Client: I have a 68-residue minibinder for a barstar family protein from Sphingomonadaceae. How does it sit on the target?

Target sequence: MRTIELDASNWRSFPDFYEALLAGLGAPDWHGRNLDALIDSMVYGGINTIERPFRIQVIGVATAGKDAVDELRNAIVALVEEGAECVISGDCASIEIGPAGKAD

Starting design: MKRYLVELEDPDGKIKFSKYLPLSEKRVKRMSKLFNSYVPGKIISVEEENNVLVVRNDLGYILRFKLQ

Modelled complex:
Amino acid sequence: MRTIELDASNWRSFPDFYEALLAGLGAPDWHGRNLDALIDSMVYGGINTIERPFRIQVIGVATAGKDAVDELRNAIVALVEEGAECVISGDCASIEIGPAGKAD
Amino acid sequence: MKRYLVELEDPDGKIKFSKYLPLSEKRVKRMSKLFNSYVPGKIISVEEENNVLVVRNDLGYILRFKLQ
Repeated sequence: MRTIELDASNWRSFPDFYEALLAGLGAPDWHGRNLDALIDSMVYGGINTIERPFRIQVIGVATAGKDAVDELRNAIVALVEEGAECVISGDCASIEIGPAGKAD
Repeated sequence: MKRYLVELEDPDGKIKFSKYLPLSEKRVKRMSKLFNSYVPGKIISVEEENNVLVVRNDLGYILRFKLQ
């Protein structure tokens, strides 16, 4: 399983969250910086260079700006609703999107 | 699930994305409805032209799904 590590310690606002995550996923320049686009590309695939299964490991969350951490939490809530396994604990967060299944 | 050539054209006529993708009809509808989530603007038309689904927005972006 591919693991992408992100360092959140210098994130100040929610655009920093999108910039880091989308770069890690190998998203195209035109990818929207919003949850709807992010969920579509992470869960359904075809758009970003990184395809499921993959894991995102975020470190340095405790020192990140509140606005950026709030957006990370919003993304996690939305991704859990789509079946991702996500954890936020202390200074770390993880998002795991397993193999594409035959079932939706 | 069918194969489409998916193209995104910017307002200057440049192709920003061009990829063969296996897509369900559900995913095609989802992508066309979420077009404004990927690029700026508002959708102004969704039309079928010669077996190509064409989604246009008010800023000149065009998303095409060309059935293969």

Consultant: Nothing here has been made or tested, so all structures and binding effects are predictions. The binder presents a helix and the edge of a sheet. From its strands, Leu8, Lys16 and Phe17 rest on target Trp30, while Lys19 and Leu21 meet target Gly46. From its helix, Arg27 and Arg30 form salt bridges with target Asp40, Leu34 lies against target Asp36 and Asp40, Ser37 meets target Asn34 and Ala37, and Tyr38 sits among target Trp30, His31, Ala37 and Asp40. This design is our initial baseline.

Client: Is the candidate with binder Ser32 to Ala predicted to bind more strongly?

Consultant: Yes, much more strongly, and it becomes the baseline. Neither side chain makes a lasting target contact, though binder Tyr38 now also touches target Ser41. Alanine favors helices more than serine does, so it may steady the binding helix.

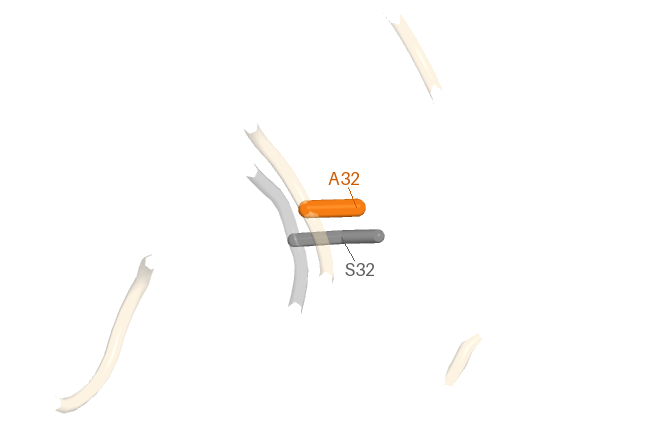
Ser32 to Ala, with no target residue near enough to draw; close-ups show the old side chain in gray, the new in orange and target residues in blue. Here and below, any dashes link polar atoms that lie close in one sampled model; the text counts only contacts that most of the models share.

Client: Would you label Phe17 to Met beneficial, detrimental or neutral?

Consultant: Strongly detrimental, by prediction. The binder's phenylalanine lies against target Trp30 and Ile47, and with methionine no reliable complex emerges. A flexible chain is probably a poor stand-in for a flat, rigid ring.

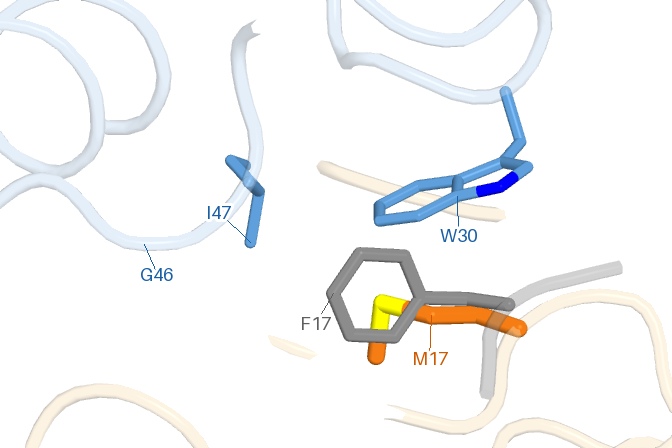
Phe17 to Met, with target Trp30, Gly46 and Ile47.

Client: I'm worried Phe17 to Leu might wreck binding. Should I be?

Consultant: Yes, binding is predicted to worsen sharply, and the binder's placement becomes uncertain. Leucine is hydrophobic too, so greasiness alone seems insufficient against target Trp30 and Ile47. The baseline keeps Phe17.

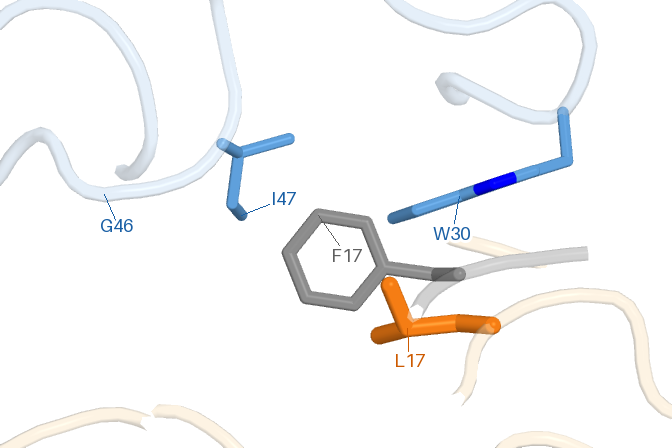
Phe17 to Leu, beside target Trp30, Gly46 and Ile47.

Client: Does Met1 to Phe strengthen predicted binding?

Consultant: No, it appears weaker. The binder's first residue only grazes target Asp104, whereas phenylalanine settles against Ala103 and Asp104 at the target's tail. The added contact doesn't explain the decline, though a chain end may offer little firm support.

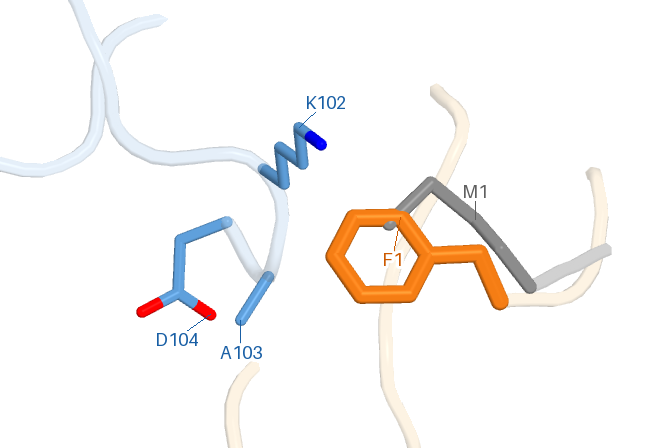
Met1 to Phe, near target Lys102, Ala103 and Asp104.

Client: Which label fits Lys16 to Tyr?

Consultant: Detrimental, with a large predicted loss. In this baseline, the lysine forms a salt bridge with target Asp29, lies on target Trp30 and hydrogen-bonds to it through the backbone. Tyrosine yields no dependable binding arrangement, perhaps because it gives up the positive charge.

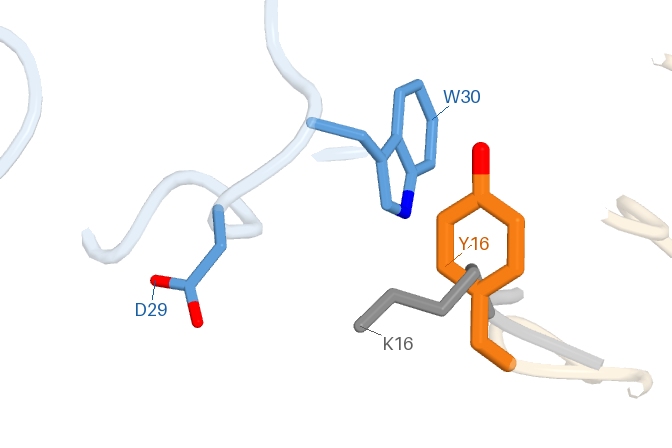
Lys16 to Tyr, with target Asp29 and Trp30.

Client: Should I worry about Ser37 to Thr?

Consultant: Yes, expect much weaker binding. The binder's serine has a backbone hydrogen bond to target Asn34 and nestles against target Ala37. With threonine, the complex can't be modelled with confidence. Its extra, branching methyl group may crowd the spot or strain the helix.

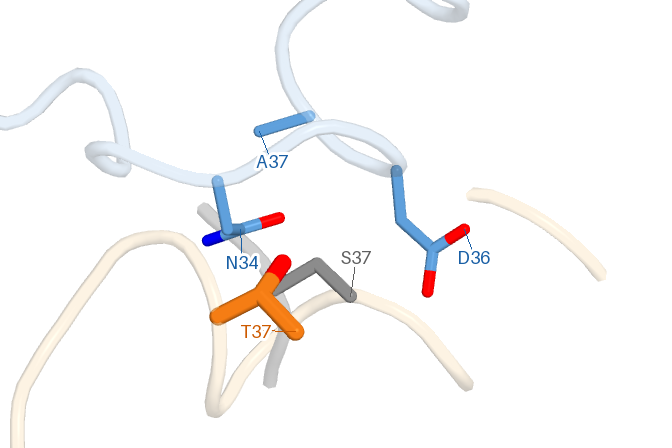
Ser37 to Thr, alongside target Asn34, Asp36 and Ala37.

Client: Is Tyr38 to Ala predicted to bind more tightly?

Consultant: No, far more weakly. The baseline's tyrosine touches target Trp30, His31, Ala37, Asp40, Ser41 and Ile47. It also hydrogen-bonds to target Asp40 and the Ser41 backbone, while its own backbone bonds to that of target Gly32. Alanine gives no convincing fit, presumably because it leaves this pocket largely empty.

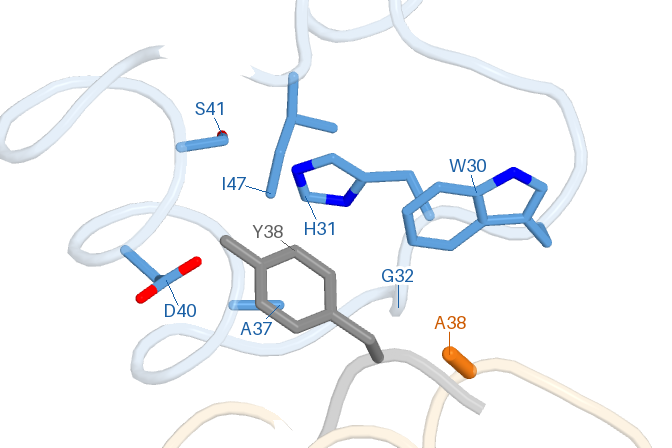
Tyr38 to Ala, among target Trp30, His31, Gly32, Ala37, Asp40, Ser41 and Ile47.

Client: How would you classify Phe17 to Gln?

Consultant: As heavily detrimental in the predictions, with no trustworthy placement. Glutamine offers a polar amide where the ring met target Trp30 and Ile47. Like methionine and leucine it isn't aromatic, which suggests the ring itself matters.

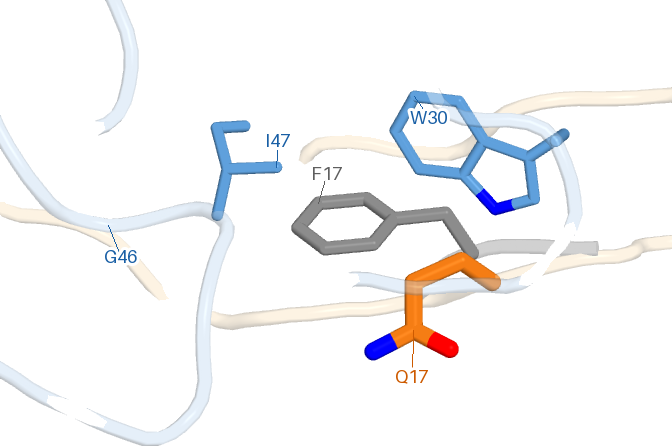
Phe17 to Gln, laid onto the earlier design's pose, with target Trp30, Gly46 and Ile47.

Client: Is there reason to fear Leu59 to Glu?

Consultant: Yes, binding is predicted to worsen. Neither residue in this binder loop stays in touch with the target, so contacts don't explain it. Extra negative charge might be unwelcome near an acidic target, or the leucine may support the binder's fold.

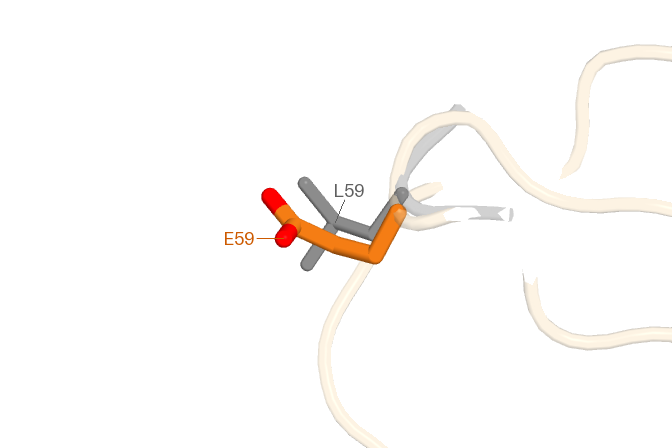
Leu59 to Glu, with no target residue close enough to show.

Client: Would Ser37 to Asp give stronger predicted binding?

Consultant: No, it appears much weaker. Aspartate keeps the backbone bond to target Asn34 and presses against target Asn34, Asp36 and Ala37, but puts its negative charge close to that of Asp36. Binder Tyr38 also loses touch with target Ser41. Repulsion probably contributes, although the loss with uncharged threonine suggests that room is tight too.

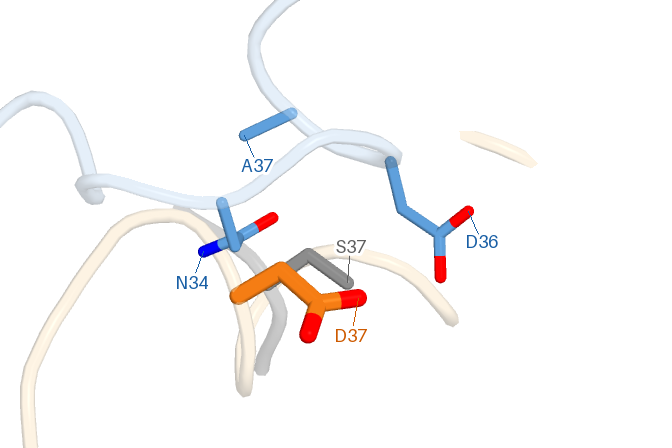
Ser37 to Asp, with target Asn34, Asp36 and Ala37.

Client: Beneficial, detrimental or neutral for Lys19 to Tyr?

Consultant: Detrimental, and the predicted drop is steep. The lysine hydrogen-bonds to the backbone of target Gly46, while the tyrosine candidate has no well-defined position on the target. A stiff ring may be unable to mimic lysine's flexible reach and charged tip.

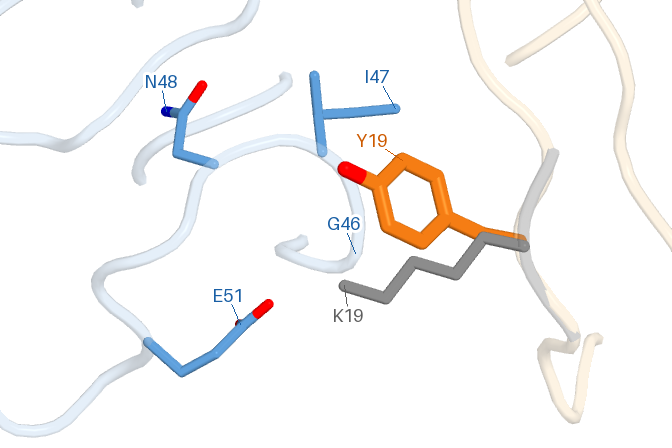
Lys19 to Tyr, placed on the earlier design's pose, with target Gly46, Ile47, Asn48 and Glu51.

Client: Could Lys16 to Leu spoil binding?

Consultant: Yes, it's predicted to weaken greatly. Leucine retains both the backbone bond and the packing with target Trp30, but the salt bridge to target Asp29 disappears. Together with the tyrosine result, that points to the value of a positive charge here.

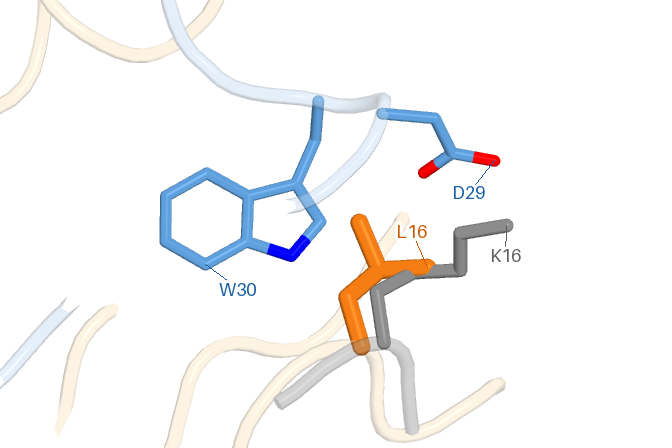
Lys16 to Leu, next to target Asp29 and Trp30.

Client: Is Arg27 to Ser expected to bind more strongly?

Consultant: No, much more weakly. The arginine pairs with target Asp40, hydrogen-bonds to the backbones of target Tyr44 and Gly45, and rests against Tyr44. Serine leaves the binding geometry unresolved, and is probably too short to reach those partners, besides being uncharged.

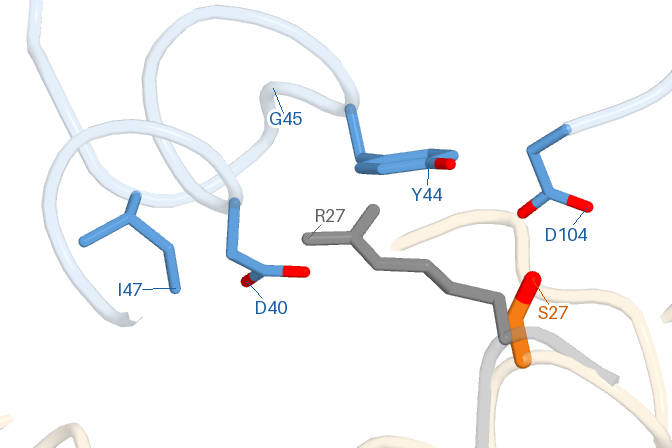
Arg27 to Ser, overlaid on the earlier design's pose, with target Asp40, Tyr44, Gly45, Ile47 and Asp104.

Client: What label does Tyr38 to Arg get?

Consultant: Severely detrimental, as modelled, with no credible complex. Arginine is large and could in principle pair with target Asp40, but that doesn't make up for the tyrosine. Considering alanine as well, the pocket seems to prefer a ring with a polar tip. The baseline still carries only Ser32 to Ala.

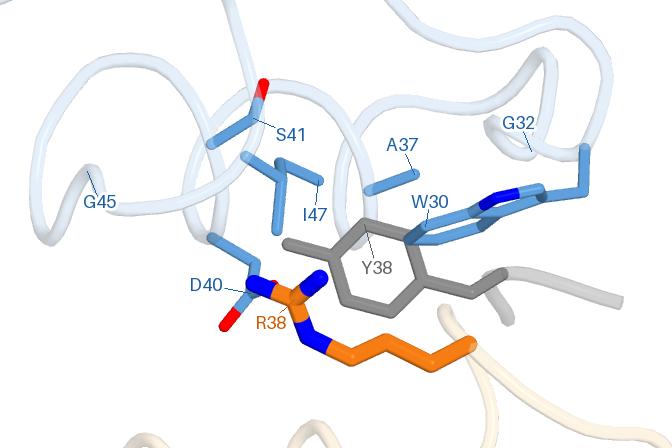
Tyr38 to Arg, amid target Trp30, Gly32, Ala37, Asp40, Ser41, Gly45 and Ile47.

Client: I'm uneasy about Met31 to Leu. Should I be?

Consultant: No, it's predicted to enhance binding greatly, and it joins Ala32 in the new baseline. Methionine only brushes target Ile47, and leucine only brushes target Asp40, which hardly accounts for the gain. The less flexible leucine may help hold the binder's helix in place.

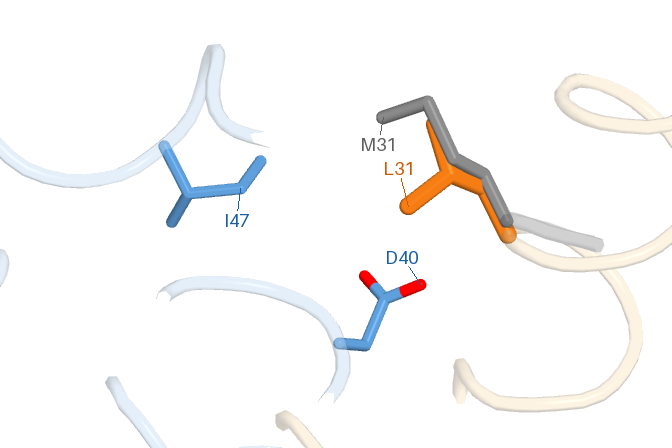
Met31 to Leu, with target Asp40 and Ile47.

Client: Does Asp10 to Asn improve predicted binding over that baseline?

Consultant: No, it appears far weaker, and the docking becomes unreliable. The aspartate sits in a binder loop with no persistent target contact, so the interface offers no explanation. Its charge may help shape the turn leading into the strand that carries Lys16 and Phe17.

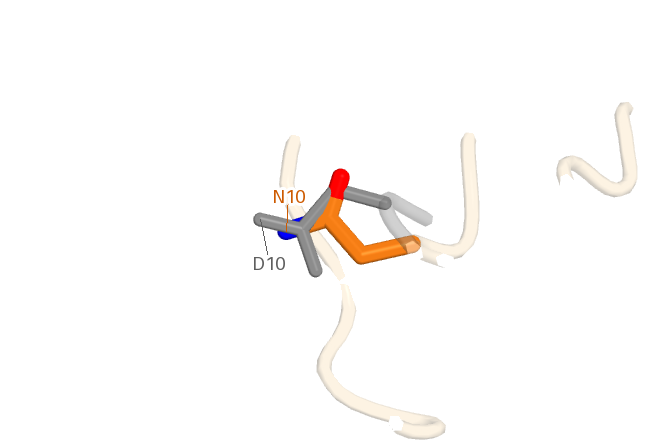
Asp10 to Asn, with no target residue within drawing range.

Client: Which of the three labels suits Leu21 to Met?

Consultant: Neutral, by prediction, so the baseline keeps leucine. Both side chains lie against target Gly46. Glycine has no side chain, and either hydrophobic residue can apparently cover that exposed stretch of backbone.

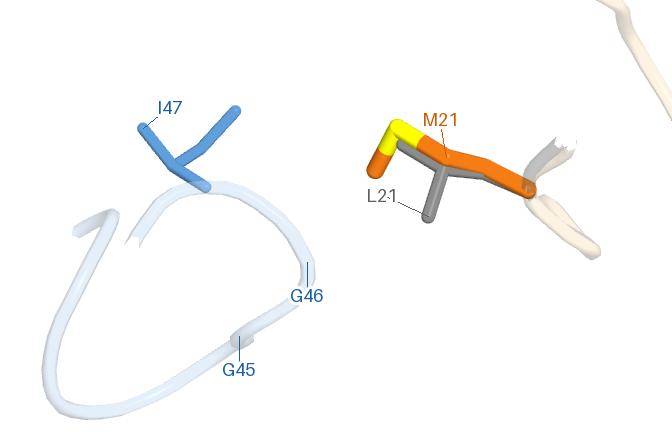
Leu21 to Met, near target Gly45, Gly46 and Ile47.

Client: Need I worry about Met1 to Pro?

Consultant: No, predicted binding stays about the same, and the substitution isn't kept. In this baseline the methionine has no consistent target contact, and proline just skims target Ala103. Given the earlier phenylalanine result, this end of the binder seems to offer little to gain.

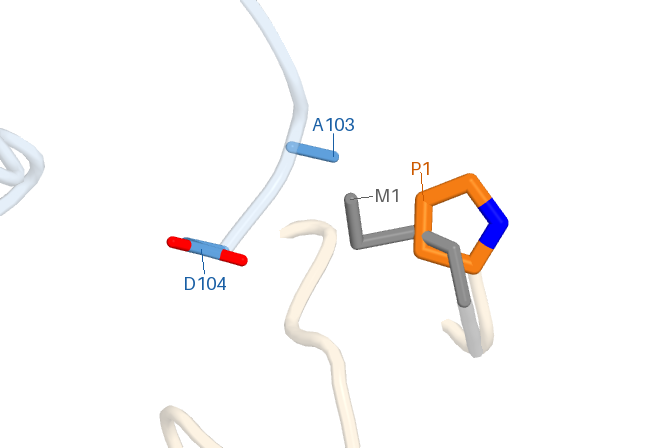
Met1 to Pro, beside target Ala103 and Asp104.

Client: Is Arg27 to Gly predicted to bind more strongly?

Consultant: No, far more weakly, with no settled placement. Glycine has no side chain to engage target Asp40, Tyr44 or Gly45, and may loosen the helix too. As with serine, losing arginine's reach and charge is the likely cause.

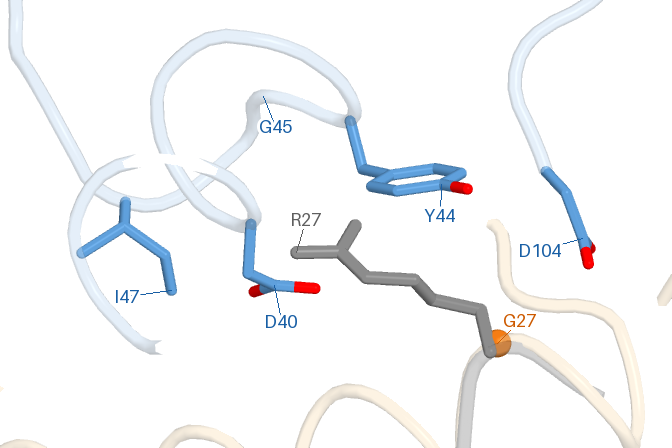
Arg27 to Gly, set on the earlier design's pose, with target Asp40, Tyr44, Gly45, Ile47 and Asp104.

Client: Which design comes out best overall?

Consultant: The one carrying Ser32 to Ala and Met31 to Leu. It is predicted to bind far better than the start, with a confidently modelled interface. Most starting contacts persist, Tyr38 now also reaches target Ser41 and Ile47, and binder Val39 rests on target Trp30.

Final design: MKRYLVELEDPDGKIKFSKYLPLSEKRVKRLAKLFNSYVPGKIISVEEENNVLVVRNDLGYILRFKLQ

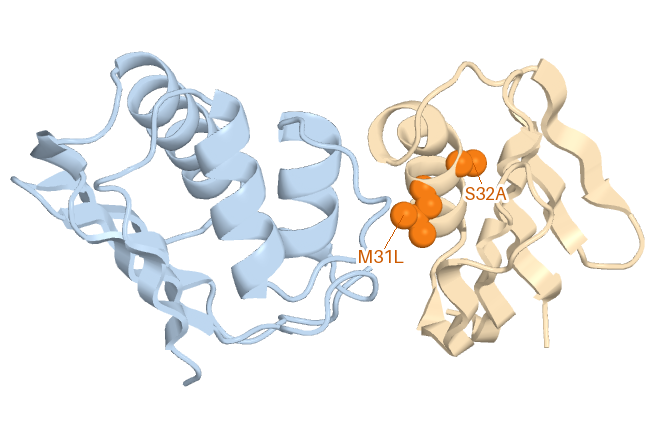
The whole final complex, with the target in pale blue, the binder in pale orange and the side chains that differ from the start as orange spheres.

Client: So what does this target want from a binder?

Consultant: The predictions favor aromatic rings around target Trp30 and Ile47: phenylalanine at binder position 17, and tyrosine at 38, where it also hydrogen-bonds to target Asp40. They favor long, positive side chains as well, with Arg27 meeting target Asp40, Tyr44 and Gly45, and Lys19 reaching the target's Gly46 backbone. Lysine is also preferred at binder position 16, although its salt bridge to target Asp29 isn't seen in every model, including the final one. Binder Arg30 and Leu34 contact target Asp40 too, but no candidate varies them.

Binder position 37 seems to want a small serine, while 21 accepts leucine or methionine. The predicted gains come from Leu31 and Ala32, which hardly touch the target and may work by supporting the helix.

The predictions argue against giving up the rings, removing those positive charges, crowding position 37 or placing an acid beside target Asp36. They also discourage phenylalanine at the binder's first position and favor keeping its Asp10 and Leu59, so a residue without target contacts isn't necessarily free to change.